The target was a DUF6415 family natural product biosynthesis protein from Streptomyces.

Target sequence: MARADGTNSTLPVDVTLISETVSTALESREGTPDRATCETWYRWLAGHLALLAPIAVEQAPRWRDPQRTLLVEATAASVTRALADGLPADRHAAYVYVQELARECRGLLGLVLDQPRDGQ

Starting nanobody, numbered sequentially rather than by an antibody scheme: EVQLVESGGGLVQPGGSLTLSCAASGSISNMIILAWYRQAPGKKRELVAGILGNIFSVYMDSVKGRFTISRDNAKNSVYLQMNSLRAEDTAVYYCAAVEIVGGRASRYWGQGTLVTVSS

All structures and binding changes described here were computed, not measured.

The first mutant, I32A, shortened a CDR1 isoleucine that rested against target A50. The variant was predicted to bind far worse than the starting design, which remained the current lead. It could not be placed reliably on the target, so its contacts were unknown. Alanine may have been too short to preserve a useful nonpolar contact in this background.

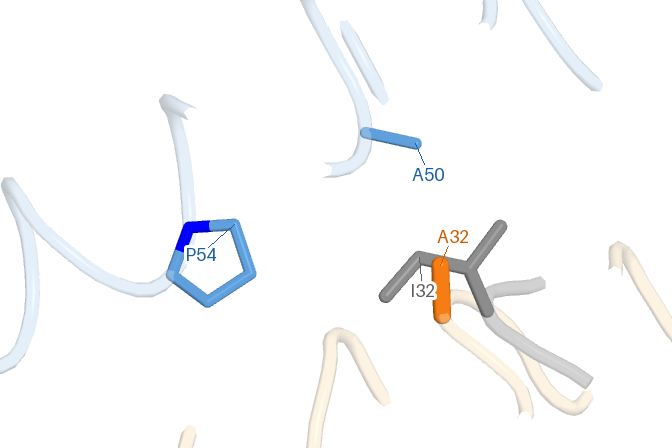
Binder I32A near target A50 and P54, with the old side chain gray, the new one orange and target residues blue. In every panel, a dashed line is a polar contact in that particular model; the text goes by what most predictions agree on, which may be fewer bonds.

F56H replaced a CDR2 phenylalanine that lay against target E73, A76 and A77. This mutant was expected to bind much less avidly than the current lead. No dependable binding geometry emerged, but the more polar histidine ring was plausibly a poor partner for the methyl groups of two alanines.

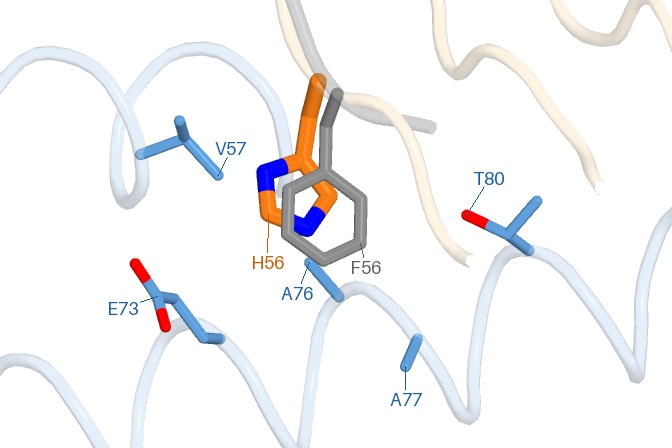
Binder F56H beside target V57, E73, A76, A77 and T80.

I33V+I55V trimmed one carbon from each of two isoleucines. In CDR1, I33 touched target T80, L83 and A84; in CDR2, I55 touched target P54, V57 and E58. The pair seemed to enhance predicted affinity and became the current lead. Binder V33 kept L83 and A84, while V55 kept all three partners. Valine probably preserved branched, nonpolar packing with less crowding, although neither replacement could be credited separately.

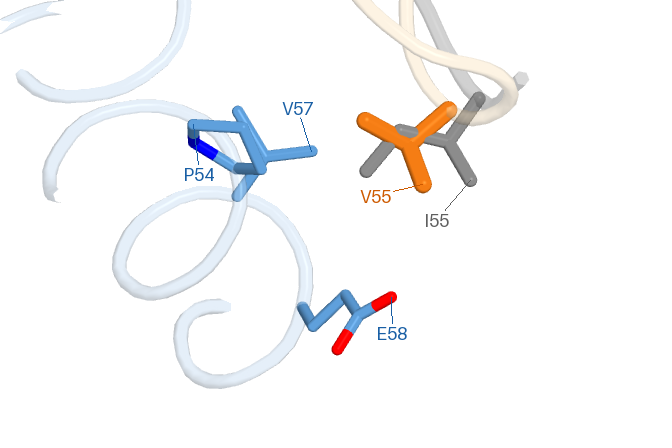
Binder I55V with target P54, V57 and E58.

I32A+F56L altered the binder's contact with target A50 and removed its ring from target E73, A76 and A77. Here the prediction was for about the same binding, and neither replacement was kept. Binder A32 only grazed A50, while L56 still covered A76 and A77, suggesting that an aromatic ring was dispensable. The contacts did not explain why I32A was tolerated in this combination but not earlier.

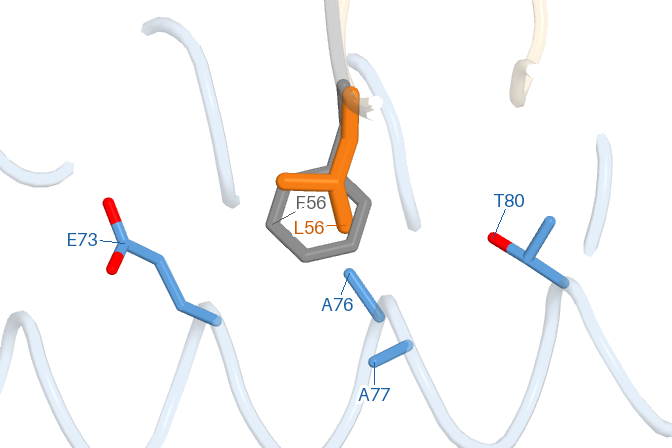
Binder F56L beside target E73, A76, A77 and T80.

V58L lengthened a CDR2 side chain seated on target A77 and T80. The mutant was expected to bind about as well as the current lead, which was retained. Leucine kept both partners and reached target R81, but binder I100 lost touch with target G47. The gain and the loss may have offset each other.

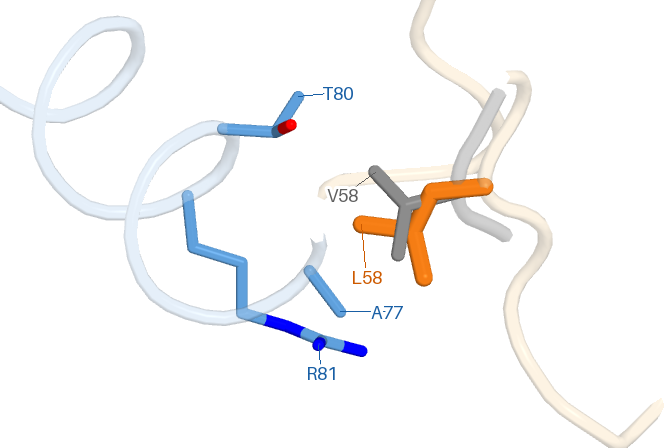
Binder V58L with target A77, T80 and R81.

L52V+V58T changed two CDR2 residues: L52, which met target A53, P54 and T80, and V58, which met target A77 and T80. The combination sharply diminished computed affinity and was dropped. Binder T58 retained both contacts, but V52 reached only T80. Lost packing against A53 and P54 was a likely cause, though placing a threonine hydroxyl where a methyl group had been could also have carried a cost.

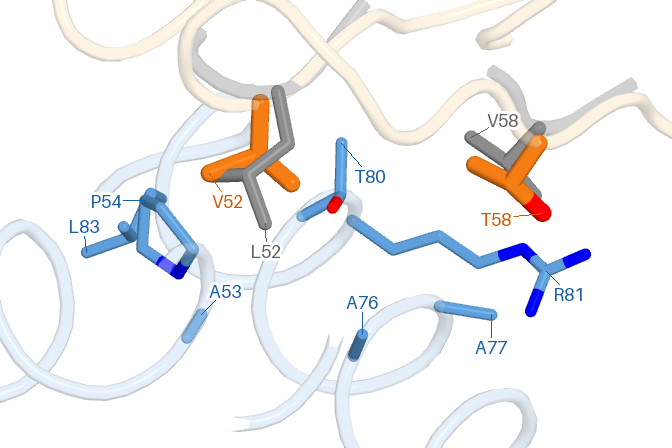
Binder L52V+V58T among target residues including A53, P54, A77 and T80.

G50N+A105M enlarged two small residues. G50 in CDR2 just brushed target T80, and A105 in CDR3 made only glancing contact with target R43 and A46. The predicted result was far worse binding, so the current lead stood. The complex was too uncertain to interpret. Asparagine may have lacked room where glycine had been, but its effect could not be separated from that of methionine.

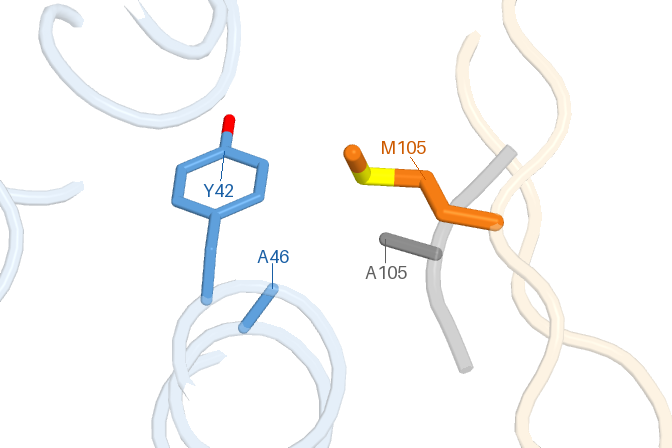
Binder A105M near target Y42 and A46.

V55L+V98W added bulk at binder V55, which lay against target P54, V57 and E58, and at V98 in CDR3, which scarcely reached target L83 and A84. This mutant was expected to bind far less avidly and was set aside. It had no well-defined position on the target. Crowding by tryptophan was one possibility, since a light contact need not mean that there is space to fill.

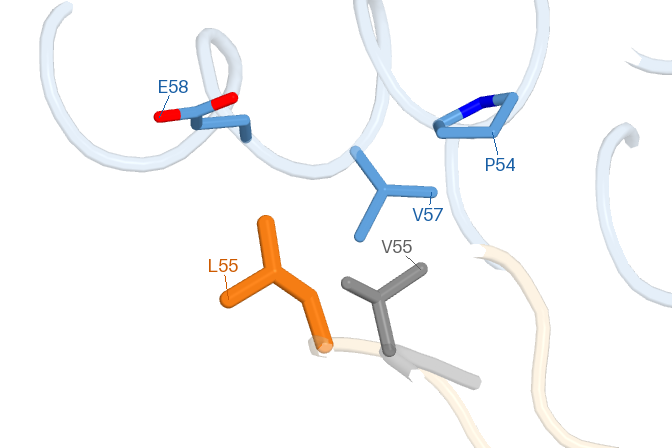
Binder V55L with target P54, V57 and E58.

G50Q changed only the binder glycine that skimmed target T80. It appeared to reduce modelled affinity severely and was not kept. Again, no trustworthy arrangement was found. Together with the asparagine-containing mutant, this suggested that position 50 needed either the small size of glycine or its unusual backbone freedom.

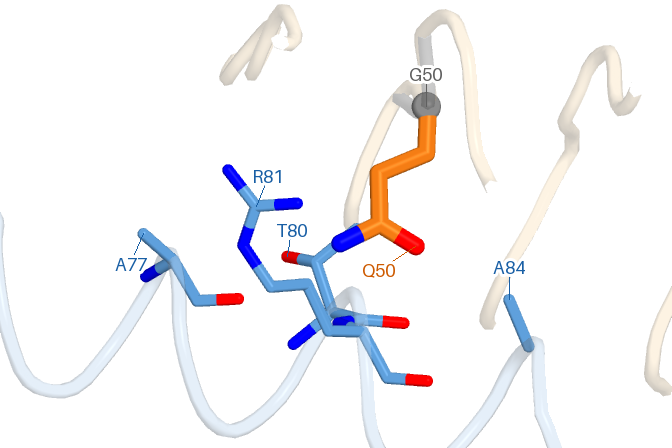
Binder G50Q laid onto the earlier design's pose, with target A77, T80, R81 and A84.

F56H+A105M replaced the binder phenylalanine on target E73, A76 and A77, along with the alanine that grazed target R43 and A46. The variant was predicted to bind worse, leaving the current lead in place. Binder H56 touched target V57 and A76 and hydrogen-bonded to E73, M105 lay against target Y42, R43 and A46, and the G103 backbone gained a hydrogen bond to target R43. However, binder V55, I100 and R104 lost their packing with target E58, G47 and R43, respectively. The new interactions apparently did not repay these losses and the cost of stripping water from histidine.

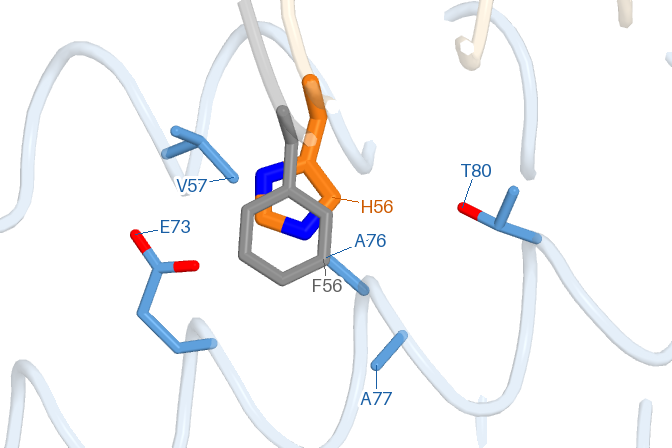
Binder F56H with target V57, E73, A76, A77 and T80.

I100R+R107L moved a positive charge within CDR3. In the current lead, I100 touched target G47 and A50, while R107 leaned on target D85 and hydrogen-bonded to the backbone of A84 and D85. The mutant was expected to bind much less avidly and was discarded. Its contacts could not be assigned with confidence. A leucine side chain cannot form those hydrogen bonds, and arginine probably suited the small, uncharged patch opposite position 100 poorly.

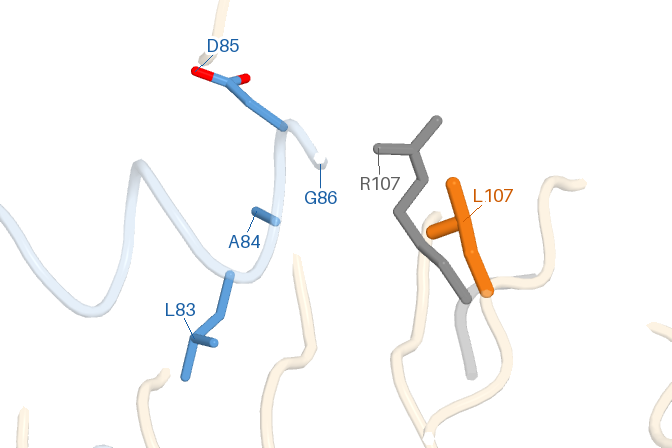
Binder R107L superimposed on the earlier design's pose, near target L83, A84, D85 and G86.

A105I placed a branched hydrophobic group where the binder's alanine had hardly reached target R43 and A46. It seemed to enhance computed affinity and joined I33V+I55V in the current lead. Binder I105 packed against target Y42 and R43, although neighboring binder R104 lost its contact with R43. This single replacement earned the credit, probably by covering the tyrosine ring and the nonpolar stem of the target arginine.

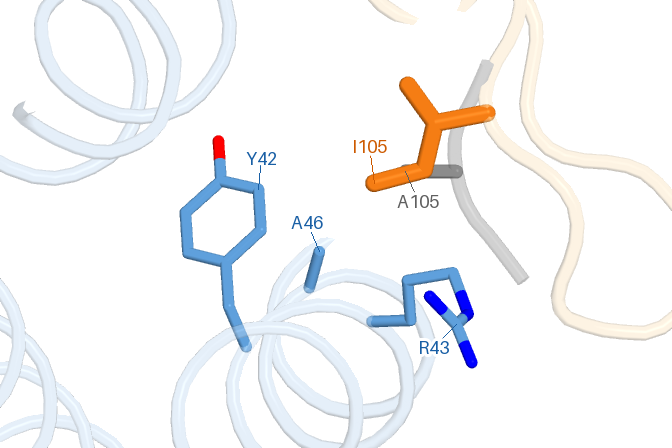
Binder A105I beside target Y42, R43 and A46.

V55D+R107N changed the binder valine on target P54, V57 and E58, and the arginine that now hydrogen-bonded to target Y42 and the L83 backbone. The prediction was for far worse binding, and the pair was not carried forward. No reliable complex was obtained. Aspartate would have brought a negative charge to a partly nonpolar patch beside E58, while asparagine was probably too short to replace arginine's bonds.

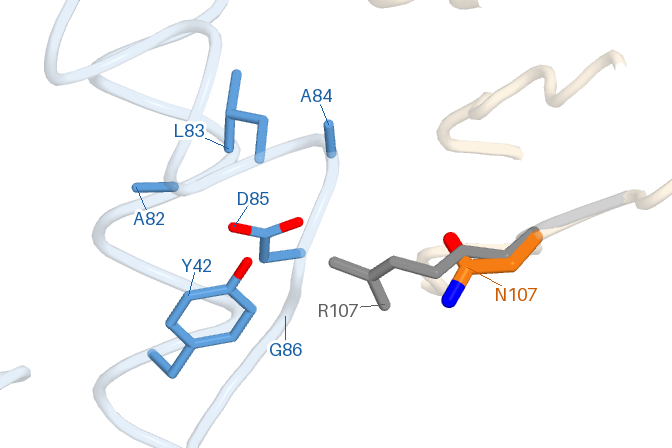
Binder R107N laid onto the earlier design's pose, with target Y42 and A82 through G86.

F56W+I105Y introduced two large aromatic side chains. Binder F56 then touched target V57, E73, A76 and A77, and I105 touched target Y42 and R43. The mutant was expected to bind far less avidly than the current lead and was rejected. Binder Y105 kept both partners, reached target L83 and G86, and hydrogen-bonded to the L83 backbone; binder G103 and R107 also gained hydrogen bonds. In CDR2, however, W56 lost target A77, L52 lost target P54 and T80, and V55 lost target V57. The added bulk may have unseated CDR2, outweighing the gains in CDR3.

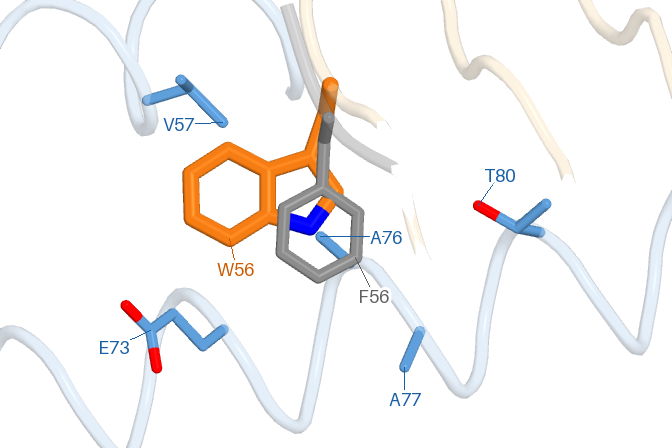
Binder F56W among target V57, E73, A76, A77 and T80.

V33Y+I100Q replaced two aliphatic binder residues. In this lead, V33 contacted target T80, L83 and A84, and I100 contacted target A46 and G47. The pair greatly diminished predicted affinity, so neither replacement was retained. The mutant's placement was uncertain. Tyrosine might have overfilled a site that suited valine, and glutamine, like arginine before it, might have been too polar for position 100.

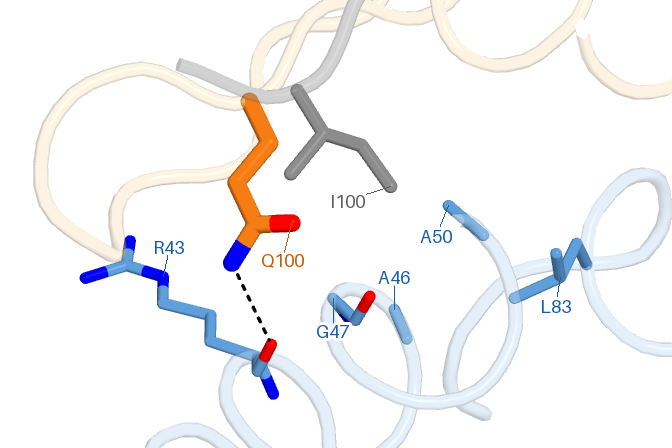
Binder I100Q near target R43, A46, G47, A50 and L83.

L52I+F56V reshaped CDR2, where L52 met target A53, P54 and T80, and F56 met target V57, E73, A76 and A77. This variant was predicted to bind better and became the current lead. Binder I52 settled against target A50, A53 and P54, whereas V56 only brushed target V57. Binder S57 now touched target A76 and hydrogen-bonded to T80, and the G103 backbone bonded to target R43, though framework Y37 lost its bond to the target A84 backbone. The two replacements may have let the loop reseat, with S57 taking over part of the ring's role.

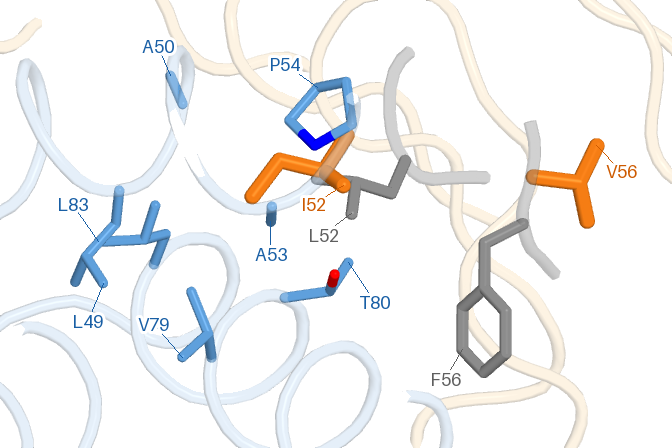
Binder L52I+F56V with target residues including A50, A53, P54 and T80.

I51V+I52P altered adjacent CDR2 residues, I51 lying just within reach of target T80 and I52 resting on target A50, A53 and P54. The mutant was expected to bind much less avidly and was not adopted. Binder V51 made no persistent contact, and P52 kept only A53. Binder V55 lost target V57 and E58, and S57 lost target A76, despite new contacts from binder Y37, L47 and V56. Proline's short reach and constrained backbone probably disturbed the loop.

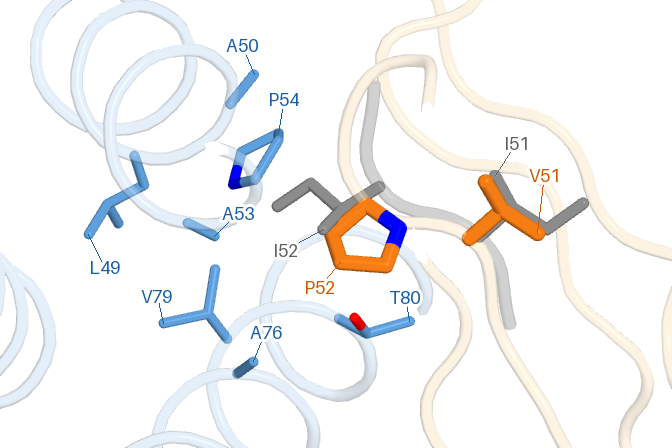
Binder I51V+I52P near target A50, A53, P54, T80 and their neighbors.

I52L restored leucine in place of the binder isoleucine on target A50, A53 and P54. It appeared to lower computed affinity steeply, and I52 was kept. Leucine retained A53 but otherwise met target A76 and V79. Binder S57 lost both its A76 contact and its T80 hydrogen bond, and V55 lost target E58, although binder V33, V56 and V58 gained contacts. With valine at position 56, the branching of residue 52 evidently mattered, perhaps because it set the position of the surrounding loop.

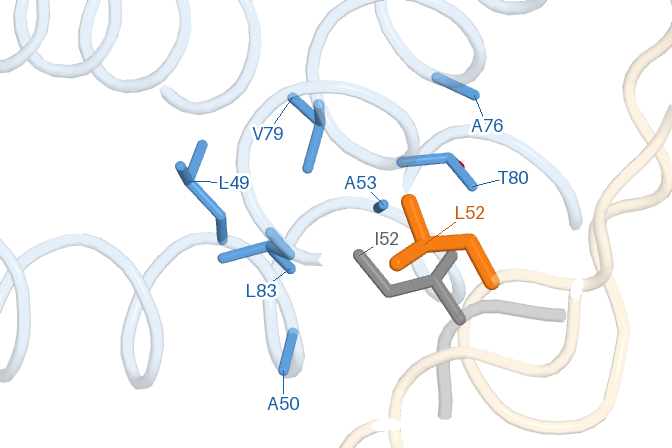
Binder I52L among target residues including A50, A53, A76 and V79.

The best design overall carried I33V+L52I+I55V+F56V+A105I. It had a confidently modelled interface and was predicted to bind far better than the starting nanobody.

Final sequence: EVQLVESGGGLVQPGGSLTLSCAASGSISNMIVLAWYRQAPGKKRELVAGIIGNVVSVYMDSVKGRFTISRDNAKNSVYLQMNSLRAEDTAVYYCAAVEIVGGRISRYWGQGTLVTVSS

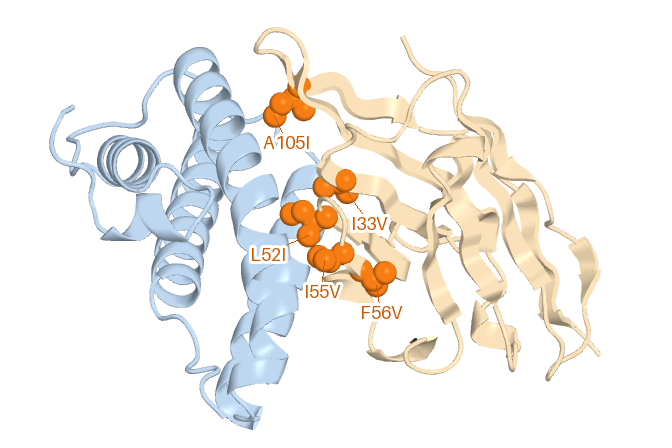
The whole final complex, with the target pale blue, the binder pale orange and side chains that differ from the start as orange spheres.

The predictions favored compact, branched, nonpolar side chains against this target's alanine-rich helices. CDR2 carried much of the interface, with I52 on target A50, A53 and P54, V55 on target P54, V57 and E58, and V58 on target A77 and T80. The small, polar binder S57 supplied a hydrogen bond to T80, and position 56 could be as small as valine when paired with I52. In CDR1, I32 covered target A50 and V33 covered target L83 and A84.

In CDR3, the predictions favored isoleucine at position 100, against target A46, and at 105, against target Y42 and R43. Hydrogen bonds complemented this packing: the long R107 side chain reached target Y42 and the backbone of L83 and A84, and the G103 backbone reached target R43. The framework contributed too, with Y37 against target A84 and bonded to D85, and L47 against target R81.

The predictions argued against replacing binder G50 with an amide side chain, placing histidine at 56, or pairing L52 with V56. Alanine at 32 was risky, depending on the background. Evidence from paired replacements also discouraged, less conclusively, valine or proline at 52, charged or polar residues at 55 and 100, loss of R107, and larger aromatic groups at 33, 56, 98 and 105. Overall, they favored side chains that kept CDR2 seated over those that merely added contacts.